# Refining a minibinder against a PaaI family thioesterase

The starting design is a 64-residue helical minibinder that lays its third helix across a PaaI family thioesterase from an unclassified Sphingomonas.

Target sequence: MNTSPDPQLVRAALEQVSASQGFNAWLKVGIVDLHTDGVTIEVELRAELSQHHGAAHGGIVGALADTAASWAAATVAGDVRTASYTIHFLKAARGTRLRAVGTVLKAGRRQVSVEVKVHAGDGGDDWGAPVAVMLASVAPVAN

Starting design: MYEIIKEIVKEFLEENFFKSERTREIVEEALDILQNHRSFEDLTDEEKQIVLRALIIILSEISQ

Backbone model:
């Protein structure tokens, strides 16, 4: 029987390290789920993140999606950097929370392709249709 | 929390196999960083990112 660390302790540690880095600390990213090839992260849609007409700023939606893409890719490729992405905003991101679901589509030697769906909701079980979708190319960083 | 994270990374390396060399390398690098410092305030932003990525890999493996 493997002696694995407590997943809740590792999750808390990960969130603490993330909170110690400038932008992530400001965004306050929380982890809902993280597994090989995938991640679900959330943020509270605070007033600072909501702009015109009470919806999340598109830049915030994009930043959360980029984080999800990078974290999902890291599960299979370790040290990574986003090379490019295309994002489509489908509807206004209204709610009290944003949730981004990143899924690795293909893990190649030089590129990890990740799909991210962003939802706005209130933290329950019903998040509805995505407010945005992203397709990202995330590159492993050789050292 | 710093010492707890160091124990998490060390224990994982001693008791698990990795799906790829890249994921093993980042976790090994994270342990080296953690063993050569005493607190998060001593780490550069780059070093914190390496520790973050190692924890992402660890959590992804133990959550399966």
């Amino acid at each position: 029987m493997n002696t694995s660390p407590d997943p809740q302790l590792v999750r808390a540690a990960l969130e603490q390290v993330s909170a110690s880095q400038g932008f992530n600390a400001w965004l306050k990213v929380g982890i809902v789920d993280l597994h090989t090839d995938g991640v679900t992260i959330e943020v509270e849609l605070r007033a600072e993140l909501s702009q015109h007409h009470g919806a999340a700023h598109g830049g915030i939606v994009g930043a959360l999606a980029d984080t999800a893409a990078s974290w999902a890719a890291a599960t299979v490729a370790g040290d990574v950097r986003t090379a490019s992405y295309t994002i489509h905003f489908l509807k206004a991101a209204r709610g009290t929370r944003l949730r981004a679901v990143g899924t690795v589509l293909k893990a190649g030697r030089r590129q990890v392709s990740v799909e991210v769906k962003v939802h706005a909701g209130d933290g329950g079980d019903d998040w509805g249709a995505p407010v945005a979708v992203m397709l990202a190319s995330v590159a492993p960083v050789a050292n | 929390m710093y010492e707890i994270i160091k124990e998490i990374v060390k224990e994982f390396l001693e008791e698990n196999f990795f799906k790829s060399e890249r994921t093993r390398e980042i976790v090994e690098e994270a342990l080296d960083i953690l063993q050569n410092h005493r607190s998060f305030e001593d780490l550069t932003d780059e070093e914190k990112q390496i520790v973050l990525r190692a924890l992402i890999i660890i959590l992804s493996e133990i959550s399966q």

On that helix, binder L52, L55, I56, L59 and I62 cover a largely nonpolar surface that includes target V10, L14, L34 and W71. Alongside, binder K48 and Q49 hydrogen bond to target S20 and Q21, respectively, and binder R53 forms a salt bridge with target D79.

All structures and effects described here come from computation, not experiment. Each mutant is compared with the parent, the best design so far.

## 1. Position 60

Changing S to A at position 60 is predicted to be harmless but brings no gain, so the parent stays. Alanine rests against target H35 and T75 just as serine does, which suggests that the hydroxyl is dispensable.

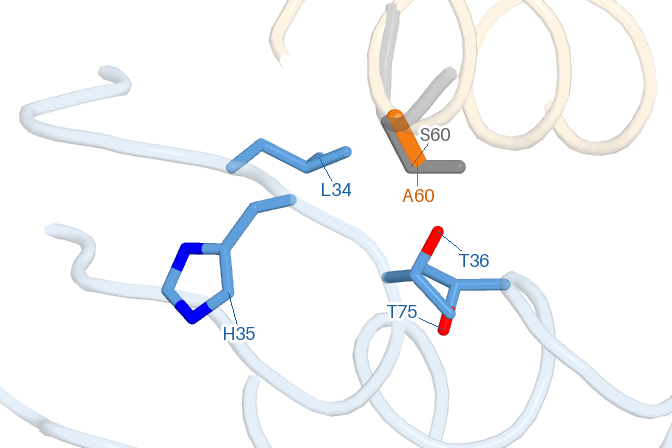
S to A at position 60, with the old side chain gray, the new one orange, and target L34, H35, T36 and T75 blue. The close-ups each come from a single predicted structure, whose polar contacts are dashed; the description keeps to bonds found in a majority of the models.

## 2. Position 59

The mutant with L to F at position 59 ranks lower and is dropped. Both side chains reach target P7, V10, R11, L14 and L34, so the contacts do not explain the loss. A rigid ring may fit this site less comfortably than leucine.

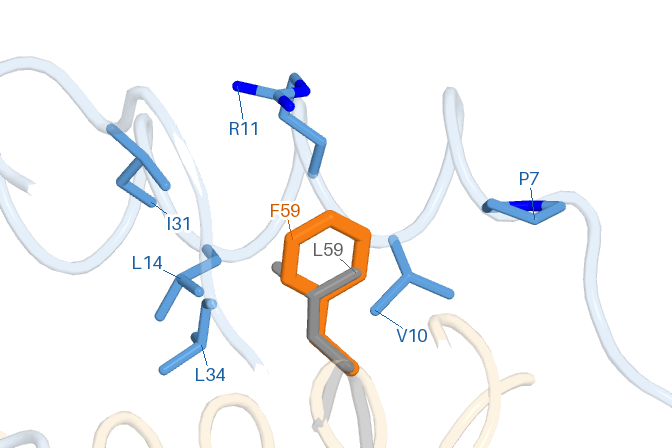
L to F at position 59, among target P7, V10, R11, L14 and L34.

## 3. Position 22

Mutating R to G at position 22 is predicted to be helpful, and this mutant becomes the parent. In helix 2, arginine lies against target A77 and P140, whereas glycine only grazes target A77 and G78. Binder S20 gains a hydrogen bond to the backbone of target V76, so removing the long side chain may let the neighboring loop settle.

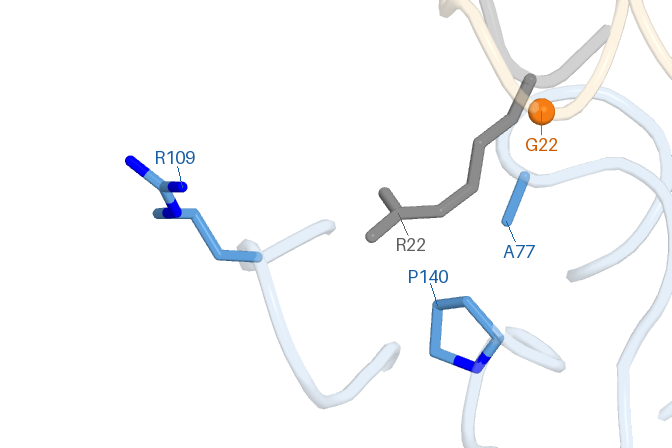
R to G at position 22, with target A77, R109 and P140.

## 4. Positions 55 and 59

Together, L to A at position 55 and L to K at position 59 are predicted to be very harmful, and neither is kept. In the parent, L55 covers target A13 and L14, while L59 meets target P7, V10, R11 and L34. The mutant cannot be placed reliably on the target. Lost nonpolar bulk, a charge in a greasy site, or both could be responsible.

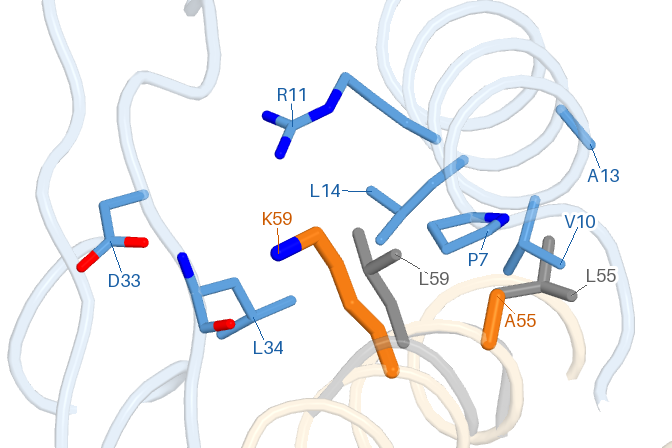
L to A at position 55 and L to K at position 59, overlaid on the parent's pose near target V10, A13, L14 and L34.

## 5. Position 52

With L to F at position 52, the mutant ranks about level with the parent, which is retained. Phenylalanine keeps leucine's contacts with target L14, S18 and W71 and adds target V17. There seems to be room for a ring here, but no reward.

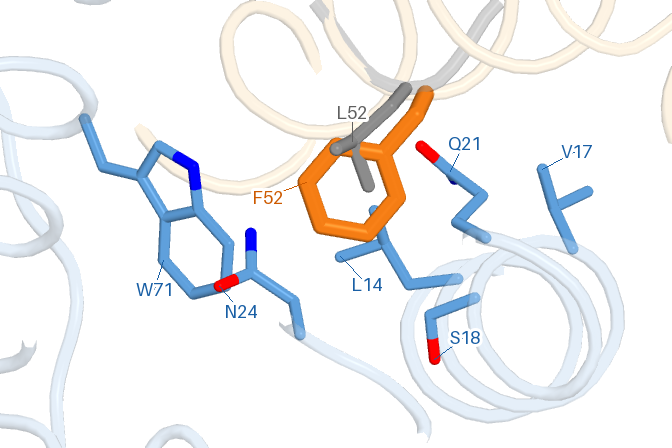
L to F at position 52, beside target L14, V17, S18 and W71.

## 6. Positions 49 and 60

The mutant combining Q to I at position 49 with S to A at position 60 ranks higher, and both mutations carry forward. Position 49 trades a hydrogen bond to target Q21 for packing against it, while binder D45 gains hydrogen bonds to target Q21 and the G22 backbone. Binder A60 still touches target H35 and T75. Since alanine alone is neutral in mutant 1, isoleucine is the likelier source of the gain.

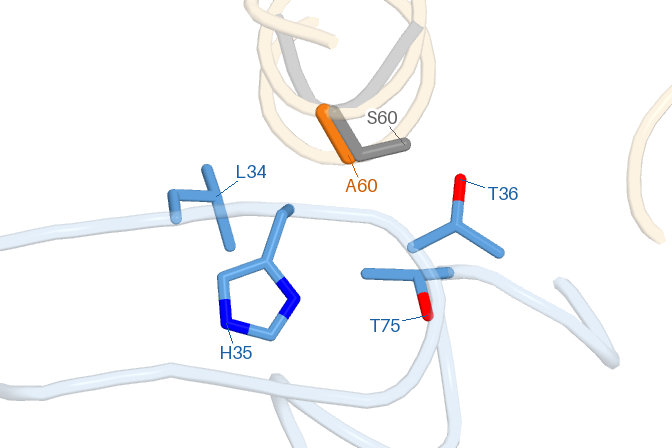
S to A at position 60, next to target L34, H35, T36 and T75.

## 7. Position 62

Changing I to R at position 62 is predicted to be very harmful, so isoleucine stays. It nestles among target P5, P7 and V10, whereas arginine meets target S4 and P7. A long, charged side chain probably covers this nonpolar patch poorly, and new hydrogen bonds elsewhere do not compensate.

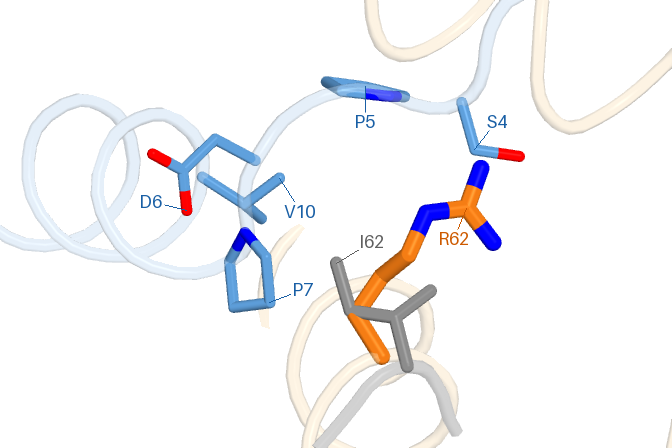
I to R at position 62, near target S4, P5, P7 and V10.

## 8. Positions 40 and 49

Pairing F to Y at position 40 with I to K at position 49 gives a mutant that ranks lower and is set aside. Tyrosine keeps target V17 and hydrogen bonds to target Q21, but gives up target A13 and Q16. Lysine hardly reaches target Q21, and binder D45 loses its hold on that residue. Reduced packing at either mutated position could explain the decline.

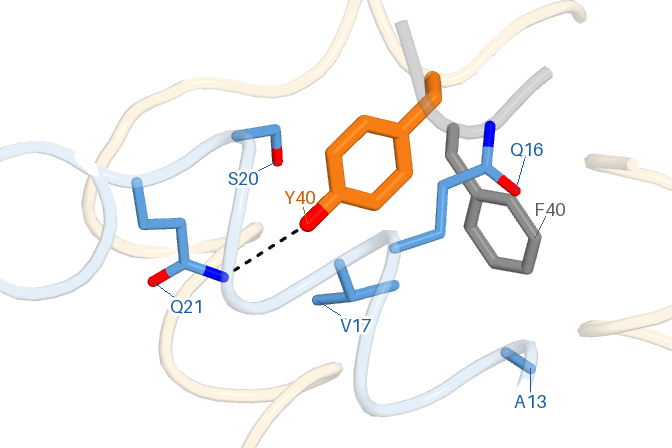
F to Y at position 40, with target A13, Q16, V17 and Q21.

## 9. Positions 11 and 56

The mutant with E to H at position 11 and I to A at position 56 ranks far lower and is discarded. No dependable arrangement of the complex emerges. In the parent, E11 merely brushes target T3, while I56 sits among target L14, L34 and W71. Shrinking that central side chain is the more plausible cause, although it is not tested alone.

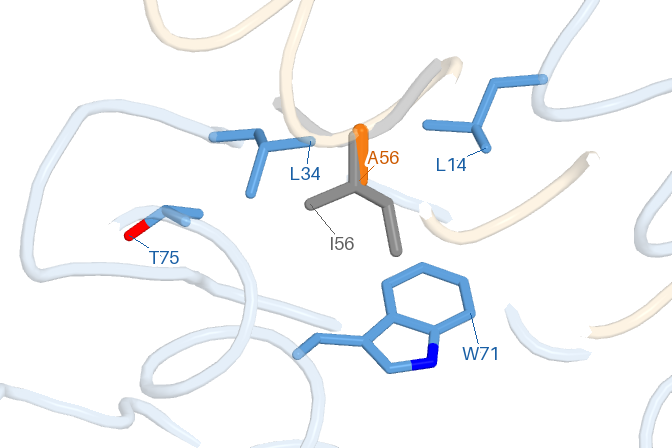
I to A at position 56, with target L14, L34, W71 and T75.

## 10. Positions 48 and 56

Combining K to Y at position 48 with I to L at position 56 is predicted to be very harmful, and the parent stands. Tyrosine exchanges lysine's hydrogen bonds to target S20 for bonds to the target backbone at S18 and Q21, and binder D45 loses its bonds to target Q21 and G22. Leucine keeps isoleucine's partners. The disturbed polar network may be to blame, but so may leucine's different branching.

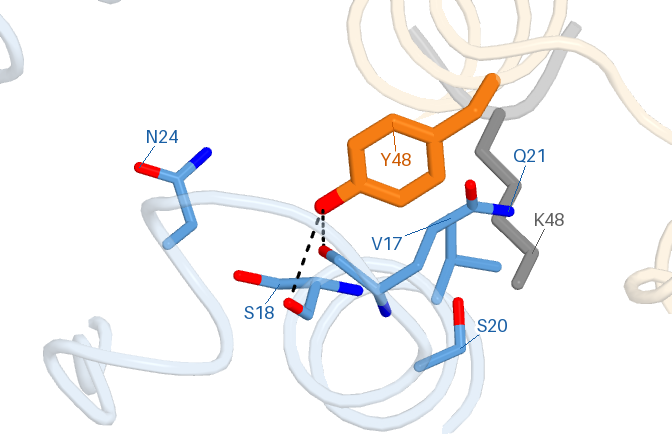
K to Y at position 48, beside target V17, S18, S20 and Q21.

## 11. Positions 19 and 40

K to P at position 19 and F to L at position 40 are together predicted to be harmless, though neither is adopted. Proline loses lysine's contact with target T36 and only skims target T75. Leucine holds target V17 but releases target A13 and Q16. These loop contacts appear to matter little, which hints that lost packing at position 40 is not the trouble in mutant 8.

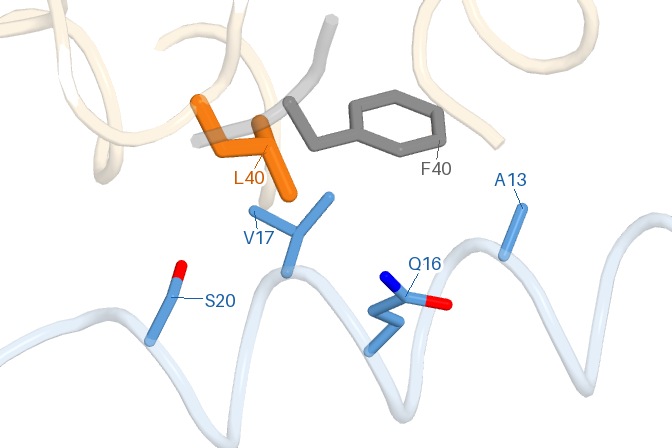
F to L at position 40, near target A13, Q16, V17 and S20.

## 12. Positions 26 and 45

With I to T at position 26 and D to Q at position 45, the mutant ranks higher and becomes the parent. Threonine stays against target G78 and adds a hydrogen bond to the backbone of target D79, something isoleucine's side chain cannot do. Glutamine leaves target Q21 and bonds to the target backbone at S20 as well as G22. Both mutations plausibly help by satisfying backbone groups, and their shares cannot be separated.

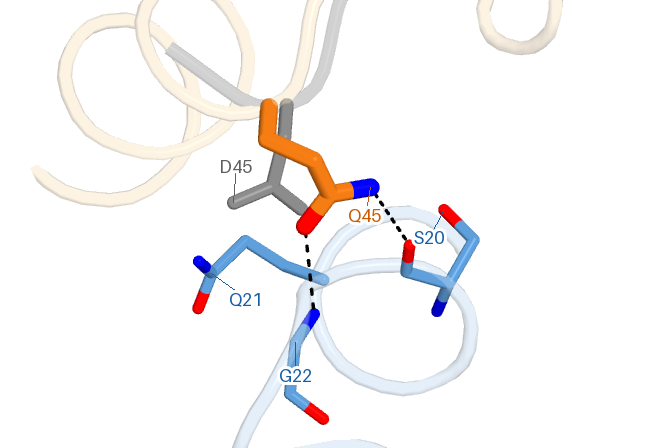
D to Q at position 45, with target S20, Q21 and G22.

## 13. Position 49

Mutating I to N at position 49 is predicted to be very harmful, and isoleucine is kept. Where isoleucine presses against target Q21, asparagine scarcely reaches target Q21 or D79. Binder Q45 and K48 also lose hydrogen bonding to target S20. This single mutation suggests that nonpolar bulk at position 49 supports the polar contacts around it.

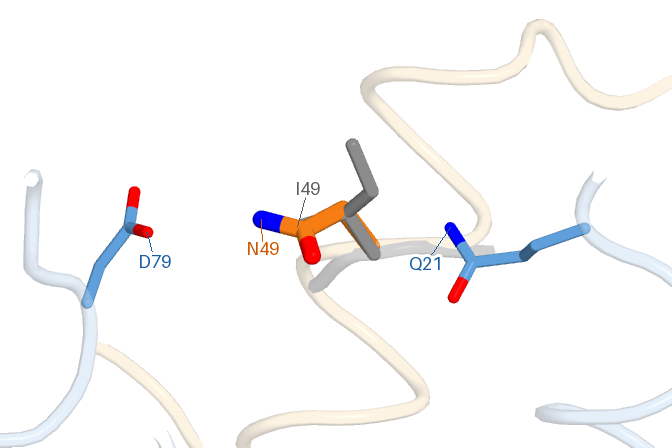
I to N at position 49, with target Q21 and D79.

## 14. Positions 45 and 49

The mutant carrying Q to E at position 45 and I to N at position 49 ranks far lower and is dropped. Asparagine now hydrogen bonds to target Q21, but glutamate loses the bonds to the target backbone at S20 and G22, and binder E46 approaches the like-charged target D79. Asparagine alone already causes a large drop, so glutamate's own effect is unclear.

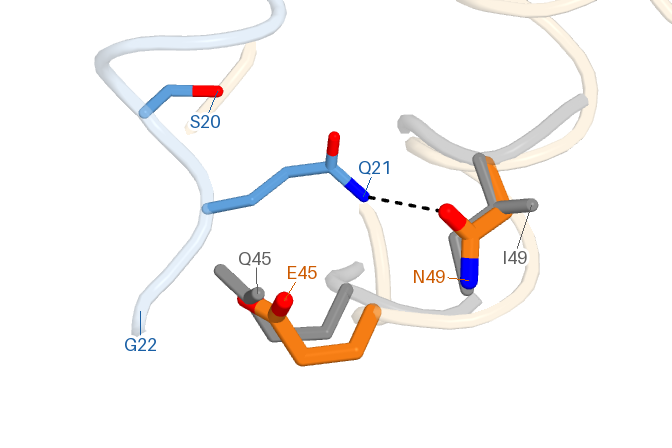
Q to E at position 45 and I to N at position 49, near target S20, Q21 and G22.

## 15. Positions 4 and 20

Introducing I to L at position 4 and S to T at position 20 leaves the ranking about the same and the parent in place. Leucine still touches target L9, and threonine still bonds to the backbone of target V76. These conservative replacements seem to do the same jobs as the originals.

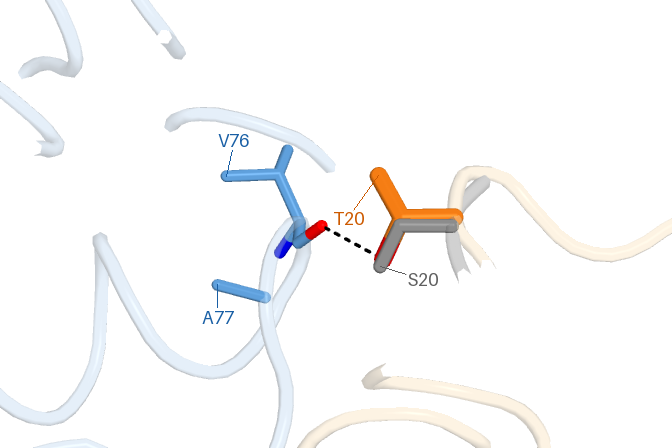
S to T at binder position 20, beside target V76 and A77.

## 16. Positions 19 and 48

K to H at position 19 with K to I at position 48 is predicted to be harmful, so both lysines remain. Histidine gains a hydrogen bond to target T36 but loses target V76. Isoleucine still meets target S20 and Q21, yet lacks lysine's hydrogen bonds to S20 and its contact with target V17. Mutant 10 also loses those bonds, which points to position 48, though neither mutant isolates it.

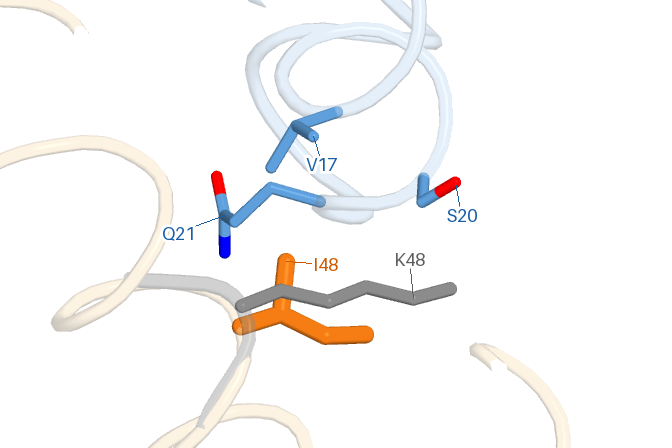
K to I at position 48, with target V17, S20 and Q21.

## The final design and what the target wants

The best design is mutant 12, which ranks far higher than the start and has a confidently predicted interface. Its new residues are G22, T26, Q45, I49 and A60.

Final design: MYEIIKEIVKEFLEENFFKSEGTRETVEEALDILQNHRSFEDLTQEEKIIVLRALIIILAEISQ

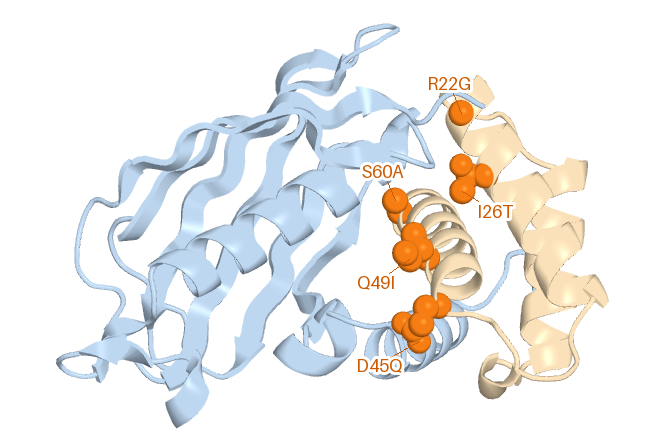
The final complex, with the target pale blue, the binder pale orange, and side chains that differ from the start as orange spheres.

The predictions favor a nonpolar face on helix 3, where binder L52, L55, I56, L59 and I62 cover the target from P5 and V10 to L14, L34 and W71. Position 52 accepts a ring, position 59 prefers leucine, and alanine suffices at 60.

Around target S20 to G22, they favor isoleucine at binder position 49, accompanied by long hydrogen bond donors, Q45 and K48. Near target V76 to D79, they favor glycine over arginine at binder position 22, with T26 and R53 supplying polar contacts.

The mutations to avoid are those that shrink or charge the nonpolar face, put a polar residue at position 49, or break the bonds from binder K48 to target S20. Extra contacts elsewhere do not make up for these predicted losses.